The target was a bacterial protein annotated as a rhodanese-related sulfurtransferase, possibly represented here by a single domain. The binding site was largely helical, bordered by strand and loop residues, and the binder was a nanobody.

Target sequence: MDQLAALSEWYRAQCDGDWEHHYGIRIETCDNPGWIVRIDLTGTALASRRFVPIANHIGADGHPIGSQWLDCSVESGVWRGAGDESKLTAILDAFLTWTAQPA

Starting nanobody sequence: QVQLQESGGGLVQAGGSLRLSCTASGRTSSILAMGWFRQAPGKEREFVATVQRSVGFTDYADSVKGRFTISRDNAKNTVYLQMNSLKPEDTAVYYCAALALSADTPGVLEWYWGQGTQVTVSS

This is the structural model for those sequences.
């Protein structure tokens, strides 16, 4: 899975003897059902980079509509991607694409 | 290796429309996103639009929002840029771009670029 290798390489690039003791990456499930990926941006080159939020099949109240959904944003120094149970790769693609955009 | 071929550029009057297309070949299964950048003479290349492969999410530069629409045909490995309400300021060489996972270095993402197609908007 090439996306996992790319995520691993990004994580390794953040490890400087200090960052990895305070910050990191969390991948977990939620009871919607679905996936949540949280990636700490504090102290990284991405901390001040603009991210255009993704909200596919998300209602005006912020809750998913139906069984296929994707919701990615940056809040308080954390990149958060969430999606239904089929969306883990899509969440990782959204993050990885953003990390590689030309400045 | 990903190769990109653009088409659809040309000369158009202000207020007009033009549609660009770009077809990817080679290791197309490694593509995460495709898009368009442009470069006017004497200026830096700037972002125009992208579309992600997996969910079709699109992003646009502020200067083109509401006027340009990017779309993708995954079966043909092709991305389109519909450019409406064109202005002289849109005059540039438009480059197709693809973000893909490297074949040679695990975990590395690379941008691949087309040769560019000229768009000229006359007043």
């Amino acid at each position: 899975m090439d996306q996992l290798a790319a995520l691993s390489e990004w994580y390794r690039a953040q490890c400087d003897g200090d960052w990895e003791h305070h910050y990191g990456i969390r991948i977990e499930t939620c009871d919607n059902p679905g996936w949540i990926v949280r990636i700490d941006l504090t102290g990284t080159a991405l901390a001040s980079r603009r991210f255009v939020p993704i909200a596919n099949h998300i209602g005006a109240d912020g809750h998913p509509i139906g069984s296929q959904w994707l919701d990615c944003s940056v809040e308080s120094g954390v990149w958060r991607g969430a999606g239904d149970e089929s969306k883990l790769t899509a969440i990782l693609d959204a993050f990885l694409t953003w990390t590689a955009q030309p400045a | 290796q990903v190769q990109l071929q653009e088409s659809g550029g040309g000369l158009v009057q202000a207020g007009g429309s033009l549609r660009l297309s770009c077809t990817a070949s080679g290791r197309t299964s490694s593509i995460l996103a495709m898009g368009w950048f442009r470069q006017a003479p004497g200026k830096e290349r700037e972002f125009v639009a992208t579309v992600q492969r997996s969910v079709g999410f699109t992003d646009y530069a502020d200067s083109v929002k509401g006027r340009f629409t990017i779309s993708r045909d995954n079966a043909k490995n092709t991305v389109y840029l519909q450019m409406n309400s064109l202005k002289p300021e849109d005059t540039a060489v438009y480059y197709c771009a693809a973000l893909a996972l490297s074949a040679d270095t695990p975990g590395v993402l690379e941008w691949y670029w087309g040769q560019g197609t000229q768009v000229t908007v006359s007043s």

Residues were numbered sequentially along each chain, without an antibody numbering scheme. All structures were computed, and every binding outcome was inferred from them without any measurement.

At the center of the site lay a target helix bearing Asp93, Ala94, Leu96, Thr97 and Ala100, followed by a tail containing Gln101 and Pro102. The target's N-terminal segment and a patch around Ile54 flanked it. In the starting model, the binder's CDR2 reached Asp93, Ala94 and the Ile54 patch, while CDR3 covered Leu96, Thr97 and Ala100. Each candidate was made from the best design so far, called the reference, and compared with it.

It seemed that F57N, when placed in the starting design, was favorable to predicted binding. Phe57, in CDR2, had rested against the target's Pro53 and Ile54. The smaller, polar asparagine kept only the Ile54 contact, and a hydrogen bond from binder Ser54 to target Asp93 was lost. These contacts did not explain the gain, but the candidate became the reference.

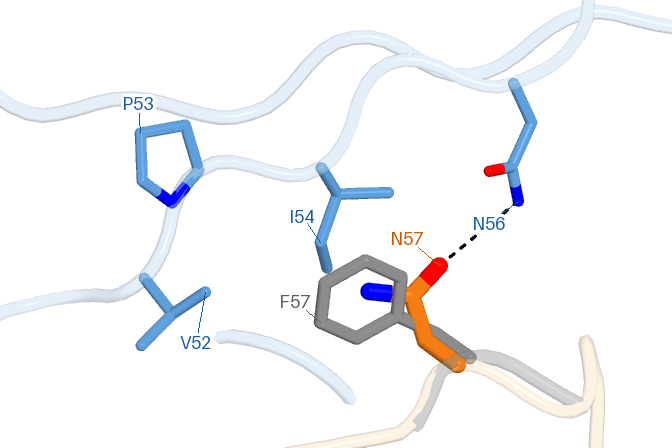
F57N beside target Val52, Pro53, Ile54 and Asn56, with the old side chain in gray, the new one in orange and target residues in blue. Only one of the repeated predictions is pictured each time, with dashes for its possible hydrogen bonds; the discussion ignores those that don't recur across predictions.

The paired CDR3 substitutions L99S and L109F greatly weakened predicted binding. Leu99 had lain against the target's Thr97 and Ala100, and Leu109 against Leu96 and Ala100, but the candidate could not be placed reliably on the target. Serine may have removed needed nonpolar surface, or phenylalanine may have crowded the helix; the two effects could not be separated.

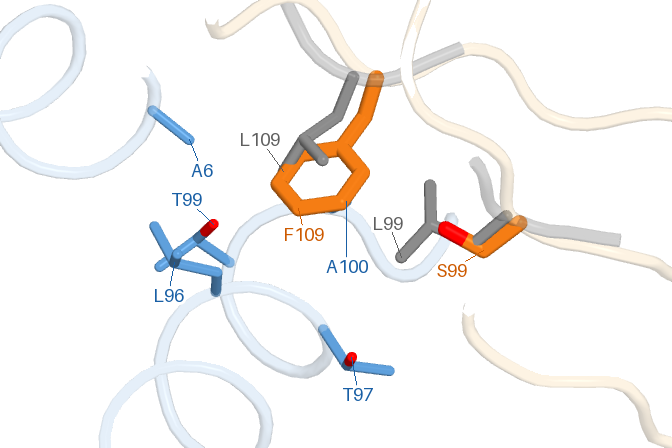
L99S and L109F near target Ala6, Leu96, Thr97, Thr99 and Ala100.

Predicted binding after L32P was weaker. Leu32, in CDR1, had only grazed the target's Asp93, Leu96 and Thr97. Proline settled against Asp93, and binder Ser30, Ala33 and Val108 gained contacts, but Leu109 lost target Ala100 and Trp111 lost target Pro102. Proline restricts the backbone and may have shifted the binder at the expense of CDR3.

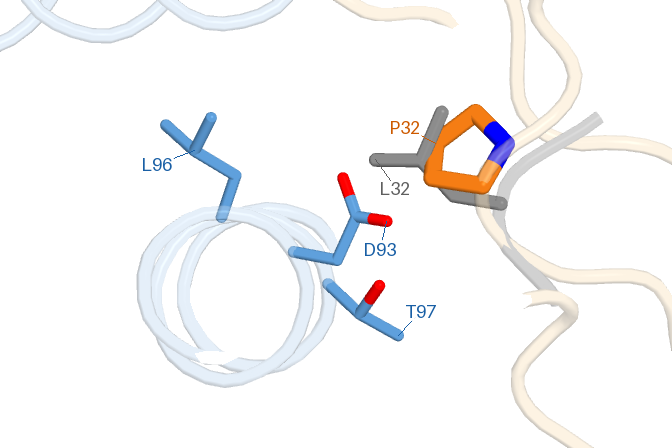
L32P facing target Asp93, Leu96 and Thr97.

At the same position, L32Y appeared highly unfavorable to predicted binding. The light contacts of leucine gave way to a complex with no dependable arrangement, so the model could not show whether tyrosine's ring or its hydroxyl was responsible.

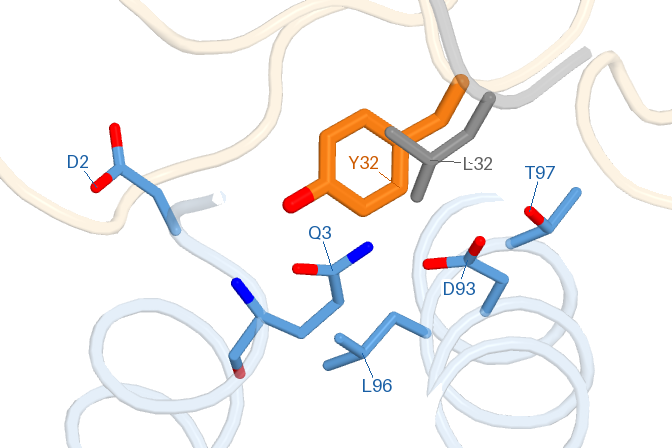
L32Y among target Asp2, Gln3, Asp93, Leu96 and Thr97.

The CDR3 substitution W111M weakened predicted binding. Trp111 had donated a hydrogen bond to the backbone of target Ala100 and leaned on Pro102. Methionine, which has neither a side-chain donor nor a broad ring, merely brushed Ala100, and those losses probably accounted for the decline. Binder Leu109 also lost Ala100, and binder Lys65 approached the similarly charged target Arg50.

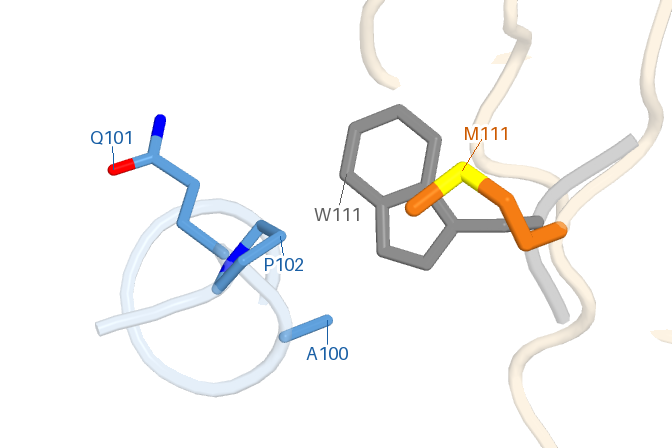
W111M beside target Ala100, Gln101 and Pro102.

Binding after L109Y was likewise predicted to be weaker. Where leucine had covered the target's Leu96 and Ala100, tyrosine lay against Ala6. Binder Trp111 lost target Pro102, and Lys65 again neared target Arg50. The rigid ring apparently did not fit the space that leucine had occupied.

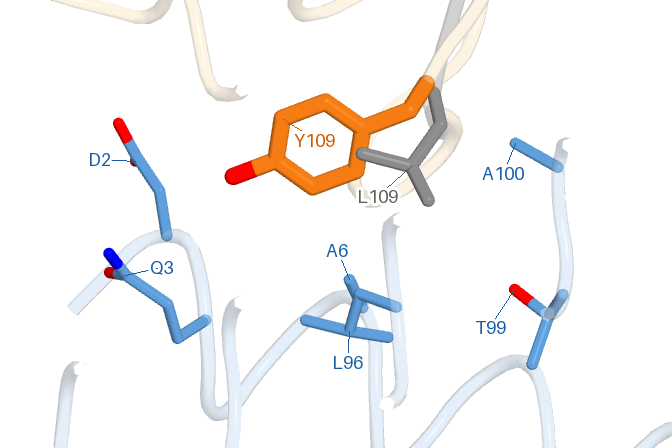
L109Y near target Ala6, Leu96 and Ala100.

G107L, also in CDR3, seemed unfavorable to predicted binding. Gly107 had skimmed the target's Ala5, Ala6 and Glu9. Leucine made firmer contact with Ala5, binder Leu32 engaged target Leu96, and the Ser54 hydrogen bond to target Asp93 returned. Added contacts could not explain a decline, although the loop may have needed glycine's small size or backbone freedom.

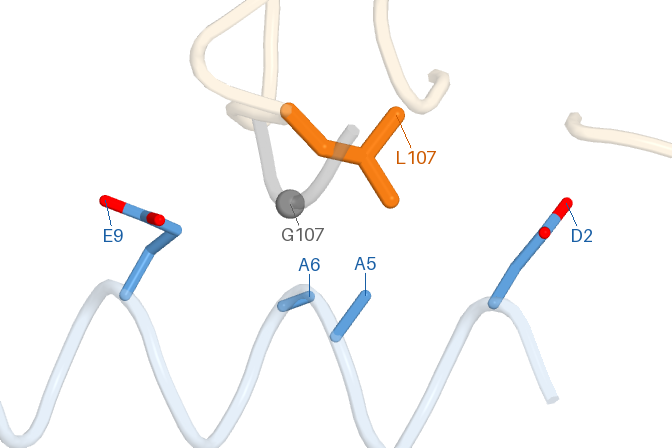
G107L opposite target Asp2, Ala5, Ala6 and Glu9.

The CDR3 substitution L109M left predicted binding about as it was, and the reference kept its leucine. Methionine preserved the contacts with target Leu96 and Ala100. Set beside the tyrosine result, this suggested that the position suited a flexible, nonpolar side chain of roughly leucine's size.

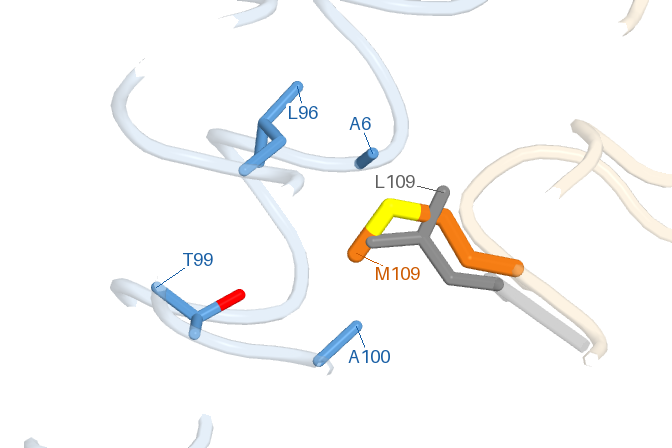
L109M near target Ala6, Leu96, Thr99 and Ala100.

Predicted binding after L32F and T50L together was stronger. Phe32 spread across the target's Met1, Gln3, Asp93 and Leu96, a much fuller engagement than leucine had made. In CDR2, Leu50 pressed against target Gln101, which threonine had scarcely reached. Binder Ser54 regained its hydrogen bond to Asp93, and Val108 met target Glu9. Both larger nonpolar side chains plausibly filled gaps, though neither could be credited alone. This candidate became the reference.

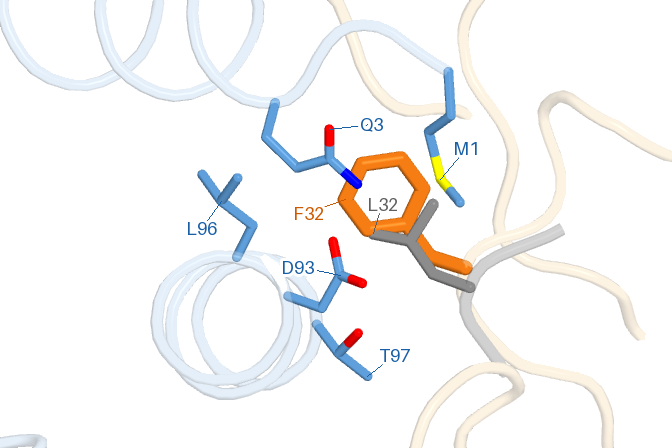
L32F among target Met1, Gln3, Asp93, Leu96 and Thr97.

In the new reference, L99E appeared strongly unfavorable to predicted binding. Leucine had covered target Thr97 and Ala100, whereas the glutamate candidate yielded no trustworthy complex. Burying a carboxylate against those small, uncharged residues would probably cost it its water without supplying a compensating charge.

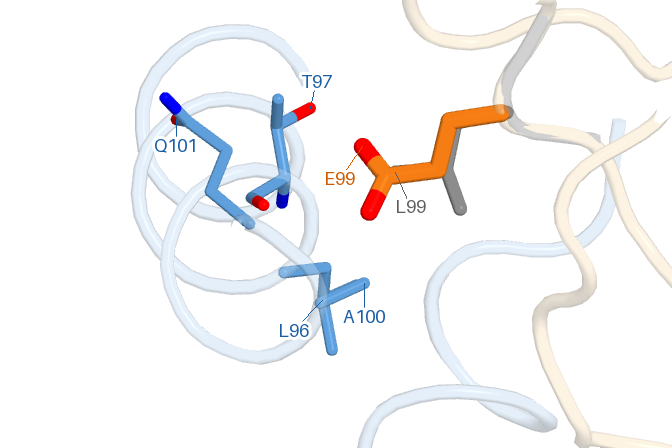
L99E laid onto the earlier design's pose, beside target Leu96, Thr97, Ala100 and Gln101.

D59K in CDR2, combined with V108S in CDR3, weakened predicted binding. Asp59 had been in marginal contact with target Val52 and Gln101, and lysine was equally loose along Gln101, Pro102 and Ala103. Serine gave up valine's contact with target Glu9 and found no stable replacement. Binder Phe47 gained target Pro102, while Trp111 lost packing against Ala100. Either the charge reversal or the smaller side chain could have been responsible.

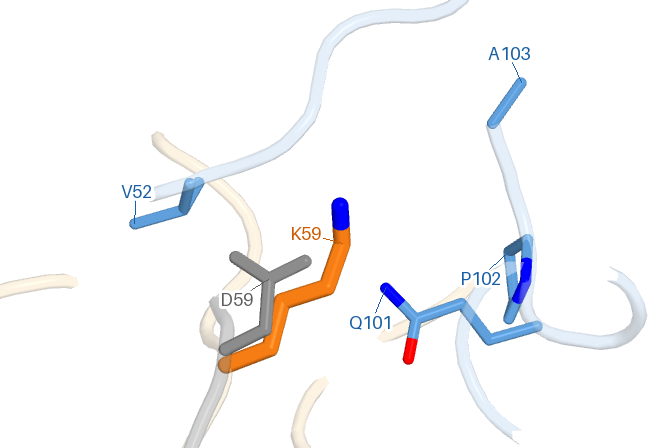
D59K near target Val52, Gln101, Pro102 and Ala103.

Predicted binding after the reversion N57F was essentially the same. In this reference, Asn57 touched target Ile54 and formed a hydrogen bond with Asn56. Phenylalanine exchanged that bond for contact with Val52, and elsewhere binder Arg53 formed a salt bridge with target Asp93, Phe32 reached Asp2, and Ser54 met Ala90. Gains and losses may have balanced, so asparagine's earlier advantage seemed to depend on the surrounding design. The reference retained Asn57.

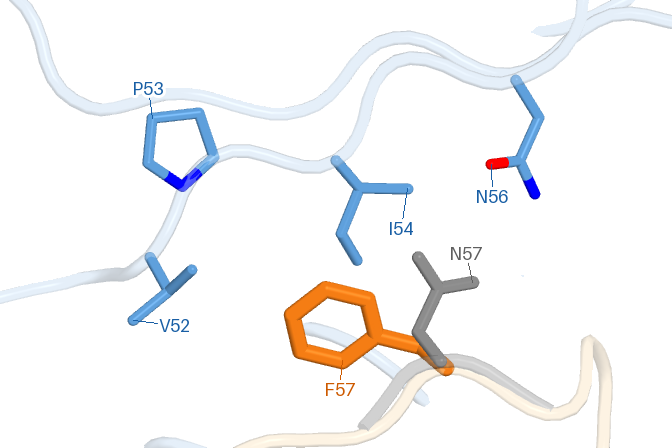
N57F beside target Val52, Pro53, Ile54 and Asn56.

It seemed that G107P was unfavorable to predicted binding. Proline turned glycine's glancing contacts into closer contact with target Ala5, and binder Pro106 replaced Val108 against target Glu9. Since both leucine and proline had reached Ala5 and fared worse, glycine probably mattered more for the loop's shape than for direct contact.

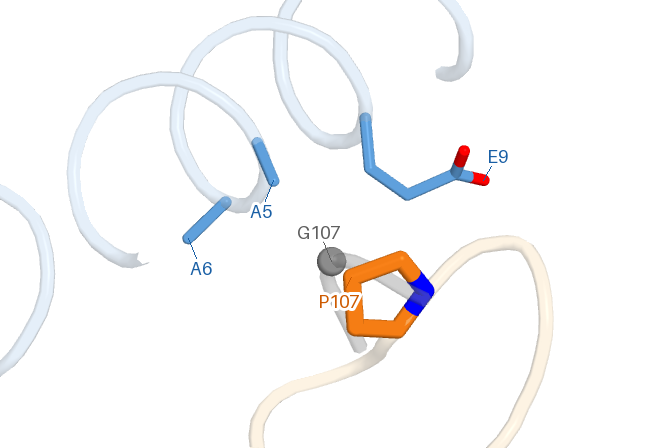
G107P opposite target Ala5, Ala6 and Glu9.

The conservative CDR3 substitution L99V sharply weakened predicted binding. Valine, one carbon shorter than leucine and branched nearer the backbone, lost target Thr97 and hardly reached Ala100. Nonpolar character alone was thus insufficient. Taken with the glutamate and serine-containing candidates, the result suggested that leucine's reach and its nonpolar surface were both needed.

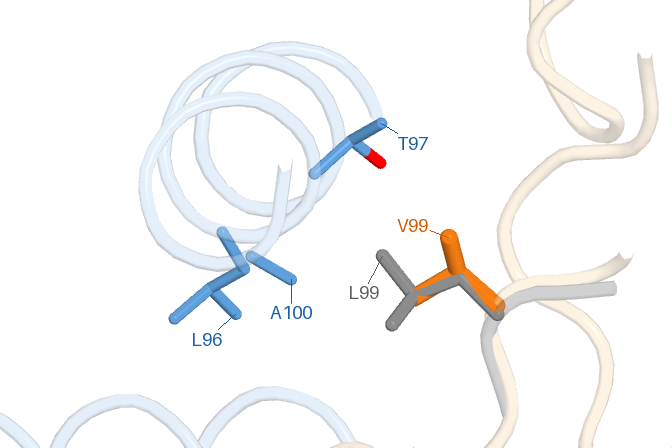
L99V facing target Leu96, Thr97 and Ala100.

Predicted binding after Q52L was stronger. In the reference, this CDR2 glutamine had hovered near the target's Ile54, Asp93, Ala94 and Thr97 without engaging them firmly. Leucine nestled against Ala94 and Thr97, whose methyl groups probably suited a hydrocarbon side chain better than a polar amide. The candidate became the reference.

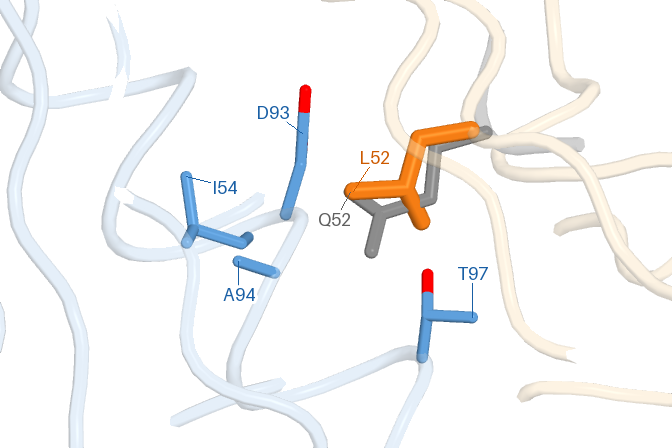
Q52L near target Ile54, Asp93, Ala94 and Thr97.

F32Y together with N57F appeared highly unfavorable to predicted binding. Phe32 had contacted target Gln3, Asp93 and Leu96, and Asn57 had engaged Ile54 and Asn56, but the candidate had no reliable placement. Tyrosine was the likelier cause, since N57F alone had been neutral in an earlier reference and L32Y alone had been similarly damaging. Its added hydroxyl may have lacked room or a hydrogen-bonding partner.

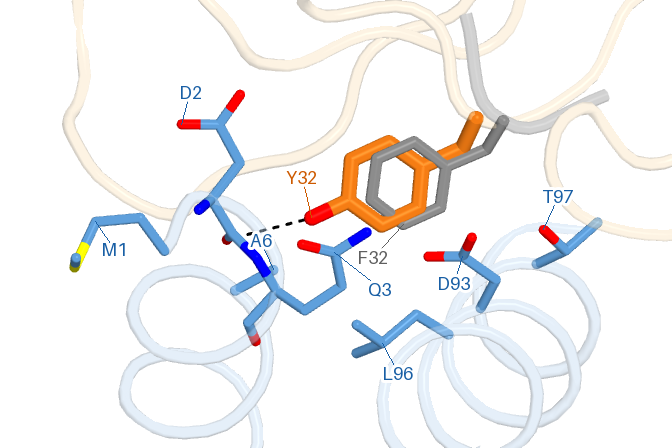
F32Y among target Gln3, Asp93, Leu96 and neighboring residues.

The best design overall therefore carried L32F, T50L, Q52L and F57N. Its interface was modelled with confidence, and its predicted binding was far better than that of the starting nanobody.

Final nanobody sequence: QVQLQESGGGLVQAGGSLRLSCTASGRTSSIFAMGWFRQAPGKEREFVALVLRSVGNTDYADSVKGRFTISRDNAKNTVYLQMNSLKPEDTAVYYCAALALSADTPGVLEWYWGQGTQVTVSS

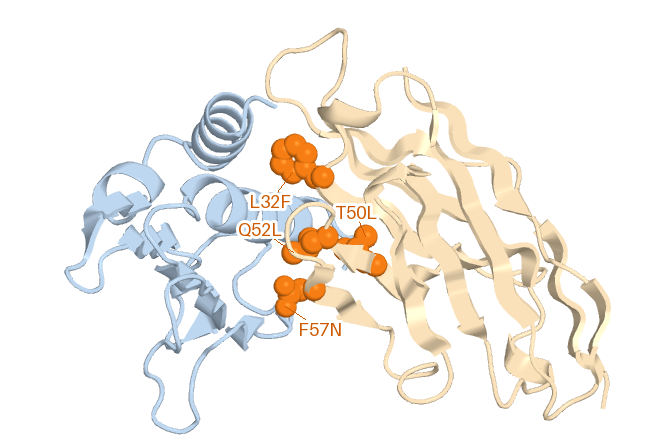
The whole final complex, with the target in pale blue, the binder in pale orange and the side chains that differ from the start as orange spheres.

For this target, the predictions favored closely fitted nonpolar side chains along the helix from Asp93 to Ala100. On the binder, this meant leucine at 99 against Thr97 and Ala100, leucine at 52 against Ala94 and Thr97, and leucine or methionine at 109 against Leu96. Phenylalanine at 32 and leucine at 50 were favored as a pair. Tryptophan at 111 supplied a hydrogen bond to the target's Ala100 backbone, and glycine was preferred at 107, while position 57 could accept asparagine or phenylalanine.

The predictions disfavored a shorter or charged residue at binder position 99, tyrosine or proline at 32, tyrosine at 109, methionine at 111, leucine or proline at 107, and the combination of Lys59 with Ser108. Extra contacts at the rim did not by themselves improve predicted binding, whereas the favored design kept the central helix snugly covered.